# Mutations at the interface of a nanobody with an OmpA family protein

Target, an OmpA family protein from an unclassified Synechococcus: MPLFGSSGCCRSSSSKVRVYGILFAYDSDQIEAAAEPTLAEIAKLMRERTNLSILVVGHTDATGSFDYNLGLSRRRAEAVVNRLVQLGIEQRRLYPVGVGFSAPVASNTTEEGRAKNRRVELVDLAGGRIP

Starting binder, a nanobody (VHH): QLQLVESGGGLVQAGGSMRLSCAASGTIERYFVGWHRQAPGKQRELVARILARVTYYDDSVKGRFTISRDNTKNTVYLQMNSLKVEDTAVYYCAAKEIRPIGSRGPPSSYWGQGTQVTVSS

Predicted starting complex, target first:
């Protein structure tokens, strides 16, 4: 997560780093209030960039069976898609997918790591990160 | 209609390396693209797949194989290192469509013709 640009010009006032993930509580597919500002920013970006389509990738921690977590991760992705639709984004631009616990970002052996894995990531369909 | 063409297979000694390529006739960004393999007498199995930056590997190849893609060439690669005789198989590239919520009908799936990988001891 870069808080600053790589090199050259420093645009500190507009250089706020966006967290591209939405965190979830254990065994939950409910969007928490803390995620709403991030979702509003994503919706604003998508309204400004009309050609942007978003892959919405749900993840879980490794607690429980993979099949159960494949379902939970899909439901998390769908919850994010549904919220973005409520914020005015066309659903044809939103591609949900669940991958269970197959792509962790932190250790599943600690609660701190598991909390980071309980997430939805939003990715530009062309494979980039959303600014 | 997406067409997939595999290349890069052949004969390699155990411990060696090989890179497979899967060239697509169109853009692949809305697809899970993956490699499957079928050894003699066995069922076809998923080896690795990629969607955007999200990758999956079967446990038997984790740490030895790397999947990657080049969207400018519409090509997906499978780098295979530390090859074992057990990796001998026909390797197939496959693409499965990811669609928005509310899409009707089954998602499109496409397969290449396969490329033989033979690992000798």
């Amino acid at each position: 997560m870069p808080l600053f640009g790589s090199s050259g010009c420093c645009r500190s006032s507009s250089s706020k780093v966006r967290v591209y993930g939405i965190l979830f509580a254990y065994d939950s597919d409910q969007i928490e209030a803390a995620a709403e500002p991030t979702l509003a920013e994503i919706a604003k970006l998508m309204r400004e960039r009309t050609n942007l389509s978003i892959l919405v990738v749900g993840h879980t921690d490794a607690t429980g069976s993979f099949d159960y977590n494949l379902g939970l991760s899909r439901r998390r992705a769908e919850a994010v898609v549904n919220r973005l639709v409520q914020l005015g984004i066309e659903q044809r631009r939103l591609y949900p997918v669940g991958v269970g616990f197959s792509a962790p970002v932190a250790s599943n052996t600690t609660e701190e790591g598991r909390a980071k894995n309980r997430r939805v990531e939003l990715v530009d369909l062309a494979g980039g990160r959303i600014p | 209609q997406l067409q997939l063409v595999e290349s890069g297979g052949g004969l390699v000694q155990a411990g060696g390396s090989m890179r497979l390529s899967c060239a697509a006739s169109g853009t692949i960004e809305r697809y899970f693209v993956g490699w499957h393999r079928q050894a003699p007498g066995k069922q076809r199995e998923l080896v690795a797949r990629i969607l955007a930056r999200v990758t999956y590997y079967d446990d038997s190849v984790k740490g030895r194989f790397t999947i990657s893609r080049d969207n400018t060439k519409n090509t997906v690669y499978l780098q295979m290192n530390s090859l074992k005789v057990e990796d001998t198989a026909v390797y197939y590239c496959a693409a499965k469509e990811i669609r928005p919520i509310g899409s009707r009908g089954p998602p499109s799936s496409y397969w290449g013709q396969g490329t033989q990988v033979t690992v000798s001891s």

The site centres on target strand residues Leu55, Val57 and Leu94 to Val97. The binder's CDR3 covers target Tyr95 and reaches the helical residues Val81, Gln91 and Arg92, while CDR1 and CDR2 meet the strands and the loops carrying Val99, Leu125 and Ala126. Numbering is sequential along each chain and follows no antibody scheme.

All structures and outcomes come from comparing computed models, not from measurement. Each variant is made from the current lead, the best design so far, and judged against it.

## The CDR1 edge and CDR3

Variant 1 combines E29I in CDR1 with R99L in CDR3 and ranks higher than the starting design. Binder Glu29 rests against target Ala126, whereas Ile29 also reaches Leu125, a plausible match of nonpolar surfaces. Binder residue 99 only grazes target Tyr95 and Pro96 in either form, but nearby binder Ile101 gains a main-chain hydrogen bond with the backbone of target Leu94. Neither mutation can be credited alone, and both are carried forward.

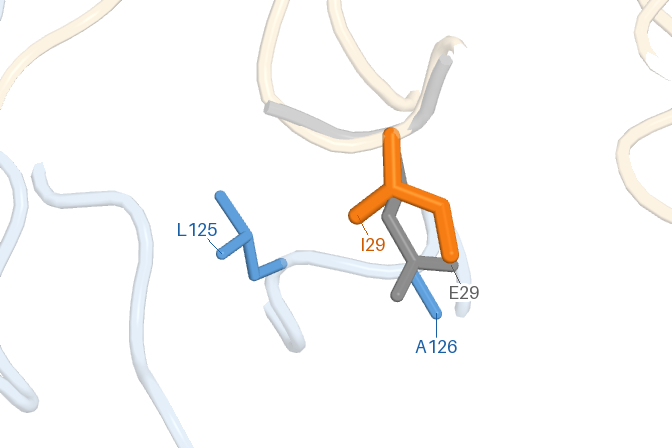
E29I beside target Leu125 and Ala126, with the old side chain in gray, the new one in orange and target residues in blue. Each close-up shows one of several predicted models, with close polar atoms joined by dashes; a bond that most other predictions lack is treated as absent in the text.

Variant 2, with I98W and I101Q in CDR3, is predicted to destabilize the complex severely. In the current lead, binder Ile98 lies against target Tyr95, and binder Ile101 against target Val81, Gln91 and Pro96. The variant cannot be placed reliably on the target, so the added bulk at 98, the added polarity at 101 or both could be responsible.

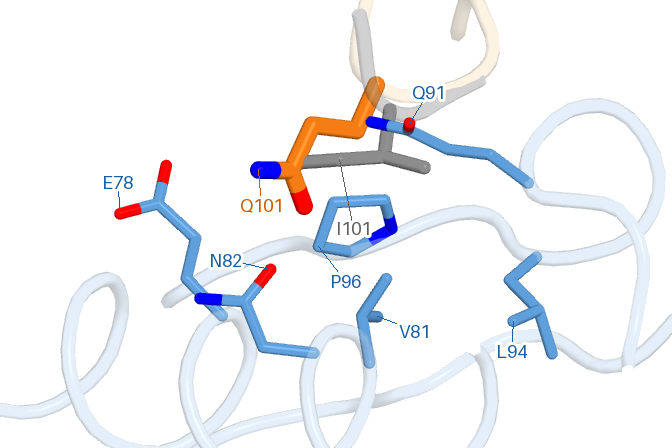
I101Q, with target Val81, Gln91, Leu94 and Pro96 among the surrounding residues.

Variant 3 pairs R53G in CDR2 with I98M and ranks far lower. Binder Arg53 had lain along target Gly127 to Arg129, close to a like charge, and the new model settles on no dependable binding mode. Glycine may loosen CDR2, or flexible methionine may fit target Tyr95 less well than branched isoleucine, but the two effects are not separated.

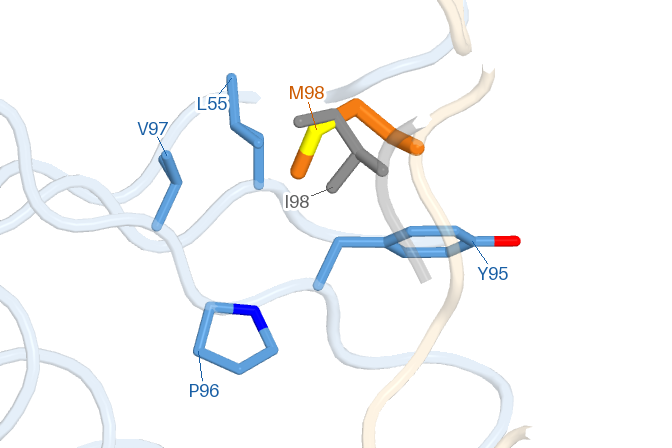
I98M near target Leu55, Tyr95, Pro96 and Val97.

Variant 4 carries I101Q alone, which is predicted to be harmless. Glutamine keeps the contacts with target Val81, Gln91 and Pro96 and the backbone bond to Leu94, while binder Ile98 picks up target Leu55. This tolerance points to I98W as the likely source of the loss in variant 2. With no clear gain, the current lead keeps Ile101.

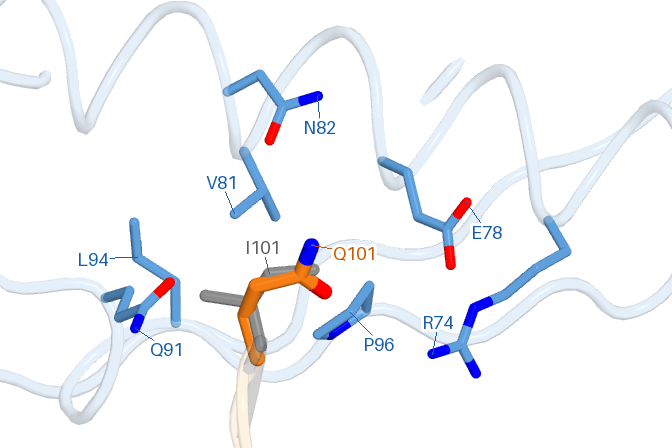
I101Q amid target Glu78, Val81, Gln91, Leu94 and Pro96.

## CDR2 near the target's C-terminus

In variant 5, R53T leaves the ranking essentially unchanged. The shorter threonine gives up the contacts with target Gly127, Gly128 and Arg129 and only brushes Val123. Relief of the repulsion between the arginines may offset the lost packing. The mutation is not retained.

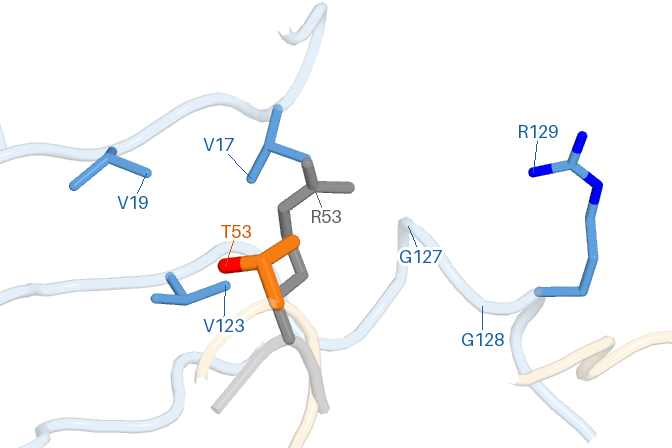
R53T with target Val17, Val19, Val123 and Gly127 to Arg129.

## CDR3 along the Tyr95 strand

Variant 6, L99P, is computed to be strongly unfavorable. Both residues make only marginal contact with target Tyr95 and Pro96, and binder Ile98 even gains target Leu55, so the contacts do not explain the loss. Proline restricts the backbone and removes an amide hydrogen, which may strain the loop just ahead of binder Pro100.

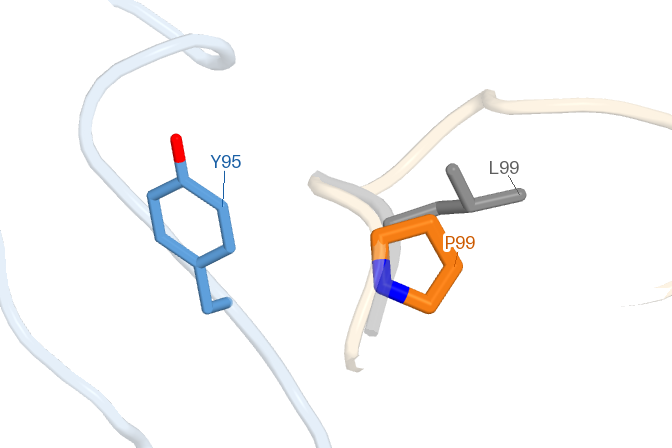
L99P next to target Tyr95.

With I98Y, variant 7 ranks far below the current lead. Where isoleucine sat against target Tyr95, tyrosine leaves no trustworthy model of the complex. Every variant that replaces binder Ile98 fares badly, which suggests a space suited to a compact, branched side chain, although only tyrosine is tested alone.

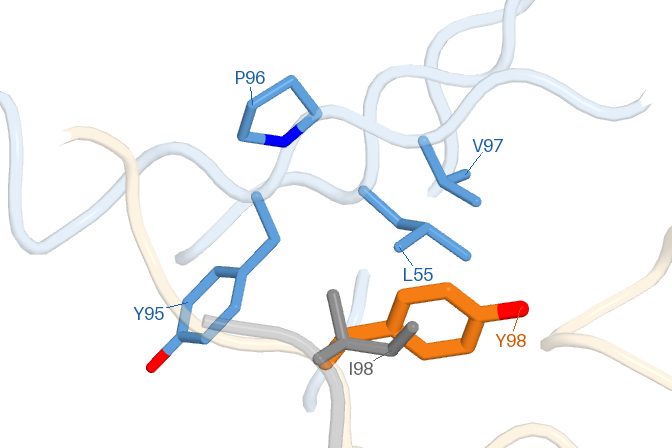
I98Y facing target Leu55, Tyr95, Pro96 and Val97.

Variant 8 introduces P100R and is predicted to be very harmful. Arginine keeps proline's contacts with target Arg92 and Tyr95 and adds hydrogen bonds to the Arg92 backbone and to Tyr95. However, binder Ile101 loses its backbone bond with target Leu94, instead bonding to Gln91 and touching Glu78. Proline may hold the loop in register with the strand, and a positive charge beside target Arg92 may add a further cost.

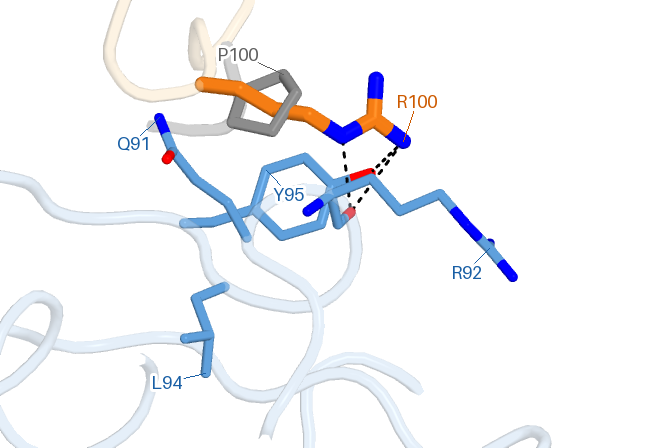
P100R alongside target Gln91, Arg92, Leu94 and Tyr95.

Variant 9, I101G, is computed to be neutral. Removing the side chain gives up the packing against target Val81, Gln91 and Pro96, yet the backbone bond to Leu94 persists. This position therefore seems to contribute mainly through its main chain. The current lead is unchanged.

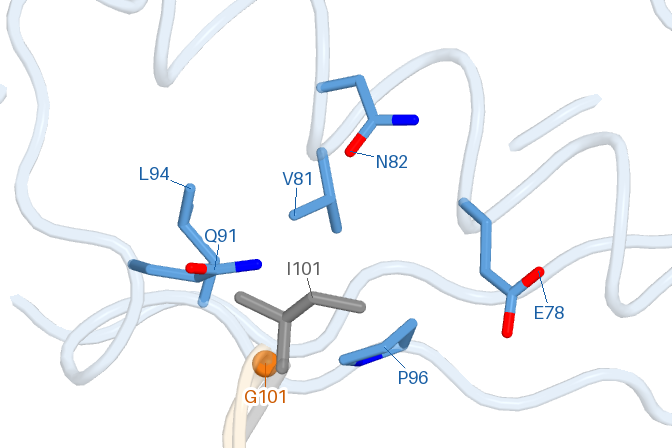
I101G near target Val81, Gln91, Leu94 and Pro96.

## The flanks of the central strands

Variant 10 joins R30E in CDR1 to V54Q in CDR2 and is predicted to destabilize the complex greatly. In the current lead, binder Arg30 leans on target Tyr95 and Leu125, and binder Val54 on target Val57. The variant's placement is too uncertain to read contacts from. Either the charge reversal beside an aromatic ring or a polar amide at a hydrophobic contact could account for the loss.

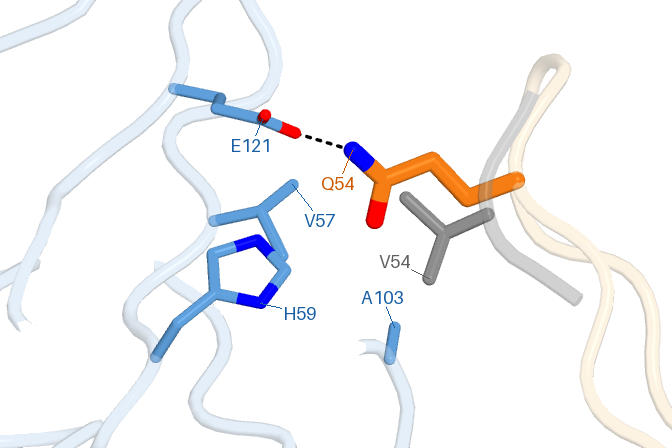
V54Q with target Val57, His59, Ala103 and Glu121.

Variant 11, G102A in CDR3, ranks lower. Binder Gly102 scarcely reaches target Gln91, whereas the alanine methyl group sits against it. The added contact evidently does not pay, perhaps because a side chain crowds the helix or because the loop needs backbone angles that glycine adopts most easily.

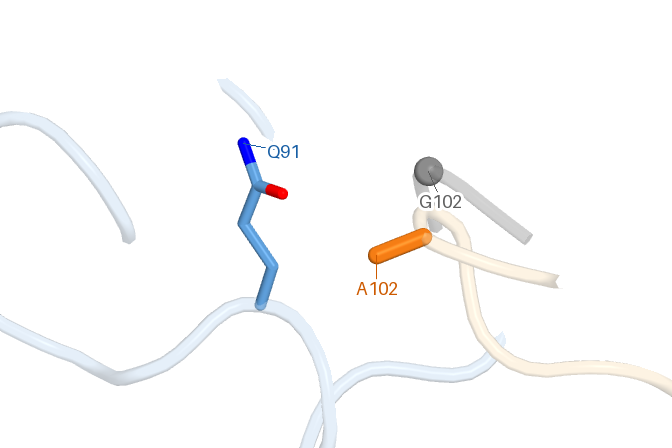
G102A beside target Gln91.

Variant 12 combines T55V in CDR2 with G102A and is computed to be unfavorable. Binder residue 55 stays at the fringe of target Ser102 and Ala103 as either threonine or valine, and binder Ala102 again meets target Gln91. G102A alone is enough to lower the ranking, and the similarly shaped valine does not rescue it.

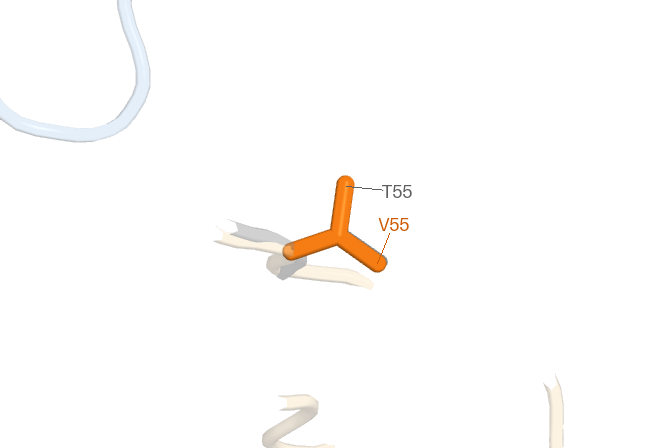
T55V, with no target residue close enough to be drawn.

## CDR1 and CDR2 at the target's loops

In variant 13, the CDR1 mutation F32W is predicted to stabilize the complex. Binder Phe32 contacts target Val97 and Val99, while Trp32 contacts only Val99, so the contacts alone do not explain the gain. The broader indole ring may cover that valine better or support the neighbouring binder loops. Trp32 joins the current lead.

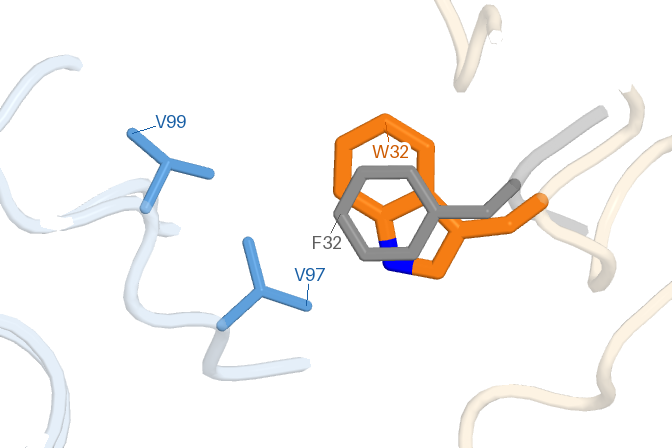
F32W near target Val97 and Val99.

Variant 14 makes the CDR2 mutation Y56I, which is predicted to be helpful. Binder Tyr56 lies against target Ser102, and Ile56 keeps that contact while also reaching target Val99. A branched aliphatic side chain suits valine and probably extends the hydrophobic patch formed with binder Trp32. The mutation is carried forward.

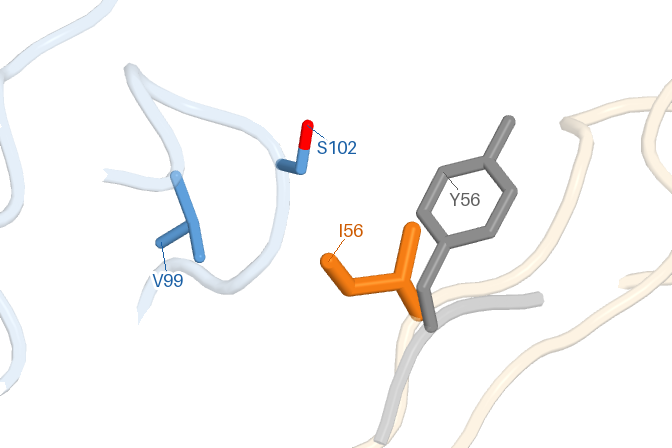
Y56I beside target Val99 and Ser102.

Variant 15, R53N, ranks about level with the current lead. In this background, binder Arg53 rests on target Val17, Val19 and Val123, whereas asparagine only skims Val17 and Val19. Arginine's partners differ from one lead to another, and shorter polar residues replace it at no evident cost, so its packing probably matters little. Arg53 stays.

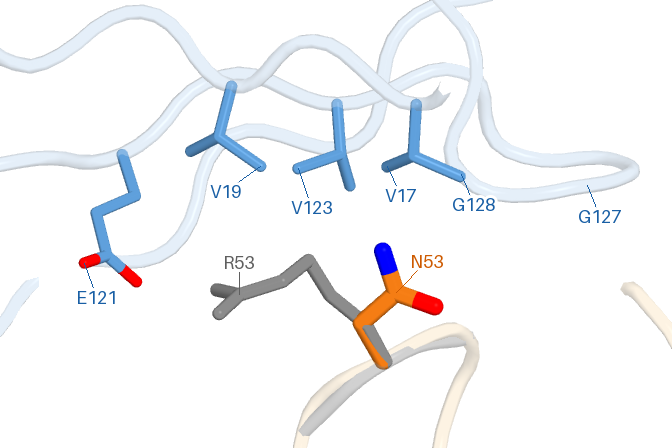
R53N with target Val17, Val19, Glu121 and Val123.

Variant 16 applies the reversion W32F and is computed to be highly unfavorable. Both rings touch target Val99, leaving no obvious explanation in the contacts. The result agrees with variant 13, and its greater size suggests that the larger ring may matter more once binder Ile56 is present.

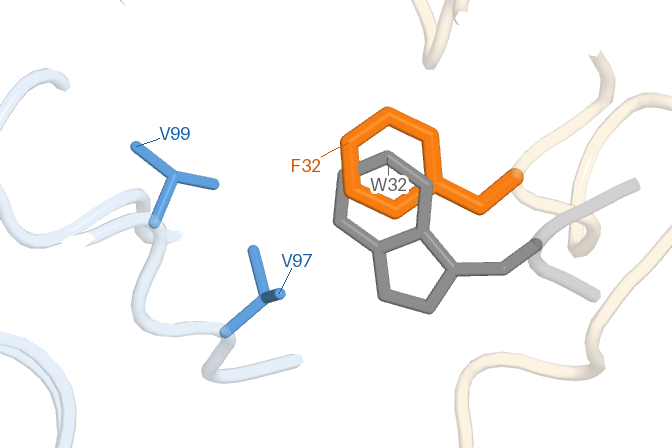
W32F near target Val97 and Val99.

## CDR3 beside Gln91

Variant 17, G102L, is predicted to be harmful. Leucine turns glycine's glancing contact with target Gln91 into direct packing, as alanine does. Since both a small and a large side chain rank lower, the loop probably benefits from glycine's flexibility or the clearance it leaves.

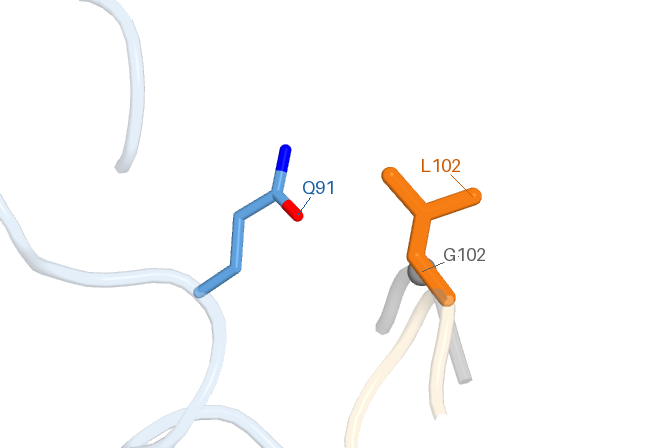
G102L next to target Gln91.

In variant 18, I101S is predicted to be harmless, with no clear benefit. Serine loses target Val81, keeps Gln91 and Pro96, and adds a hydrogen bond to Gln91. The backbone bond to target Leu94 survives, as it does with the single glutamine and glycine mutations, again suggesting that the side chain is secondary. The mutation is not adopted.

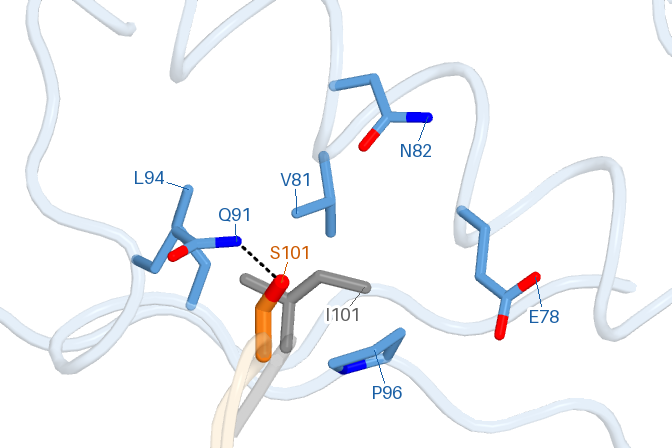
I101S amid target Val81, Gln91, Leu94 and Pro96.

## The complete interface

The best design overall is variant 14, which carries E29I, F32W, Y56I and R99L. It ranks far higher than the starting design, and its interface is predicted with confidence.

Final binder sequence: QLQLVESGGGLVQAGGSMRLSCAASGTIIRYWVGWHRQAPGKQRELVARILARVTIYDDSVKGRFTISRDNTKNTVYLQMNSLKVEDTAVYYCAAKEILPIGSRGPPSSYWGQGTQVTVSS

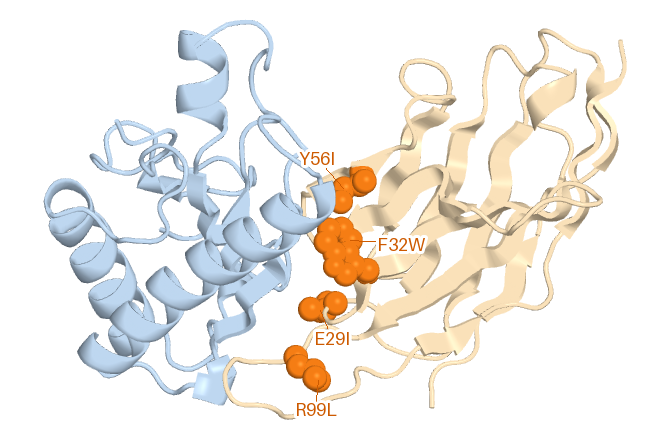
The final complex, with the target in pale blue, the binder in pale orange and the side chains that differ from the start as orange spheres.

The predictions favor a largely hydrophobic binder surface over the target's strands and adjoining loops. At target Val99, they prefer a large aromatic ring at binder position 32 and a branched aliphatic residue at 56. Binder Ile29, against target Leu125 and Ala126, is favored together with binder Leu99. Binder Leu51 covers target Leu55 and Val97 but is untested, and binder Arg30 and Val54 are best kept, although they are changed only as a pair.

In CDR3, the predictions favor compact Ile98 and rigid Pro100 against target Tyr95, glycine at binder position 102, and a backbone hydrogen bond from binder residue 101 to target Leu94. The side chain at 101 can vary, and binder position 53 accepts small polar residues. The changes to avoid in the binder are bulky aromatics at 98, proline at 99, arginine at 100, added side chains at 102 and a return to phenylalanine at 32. On this target, extra contacts appear to be worth less than preserving the fit of CDR3 along the strand.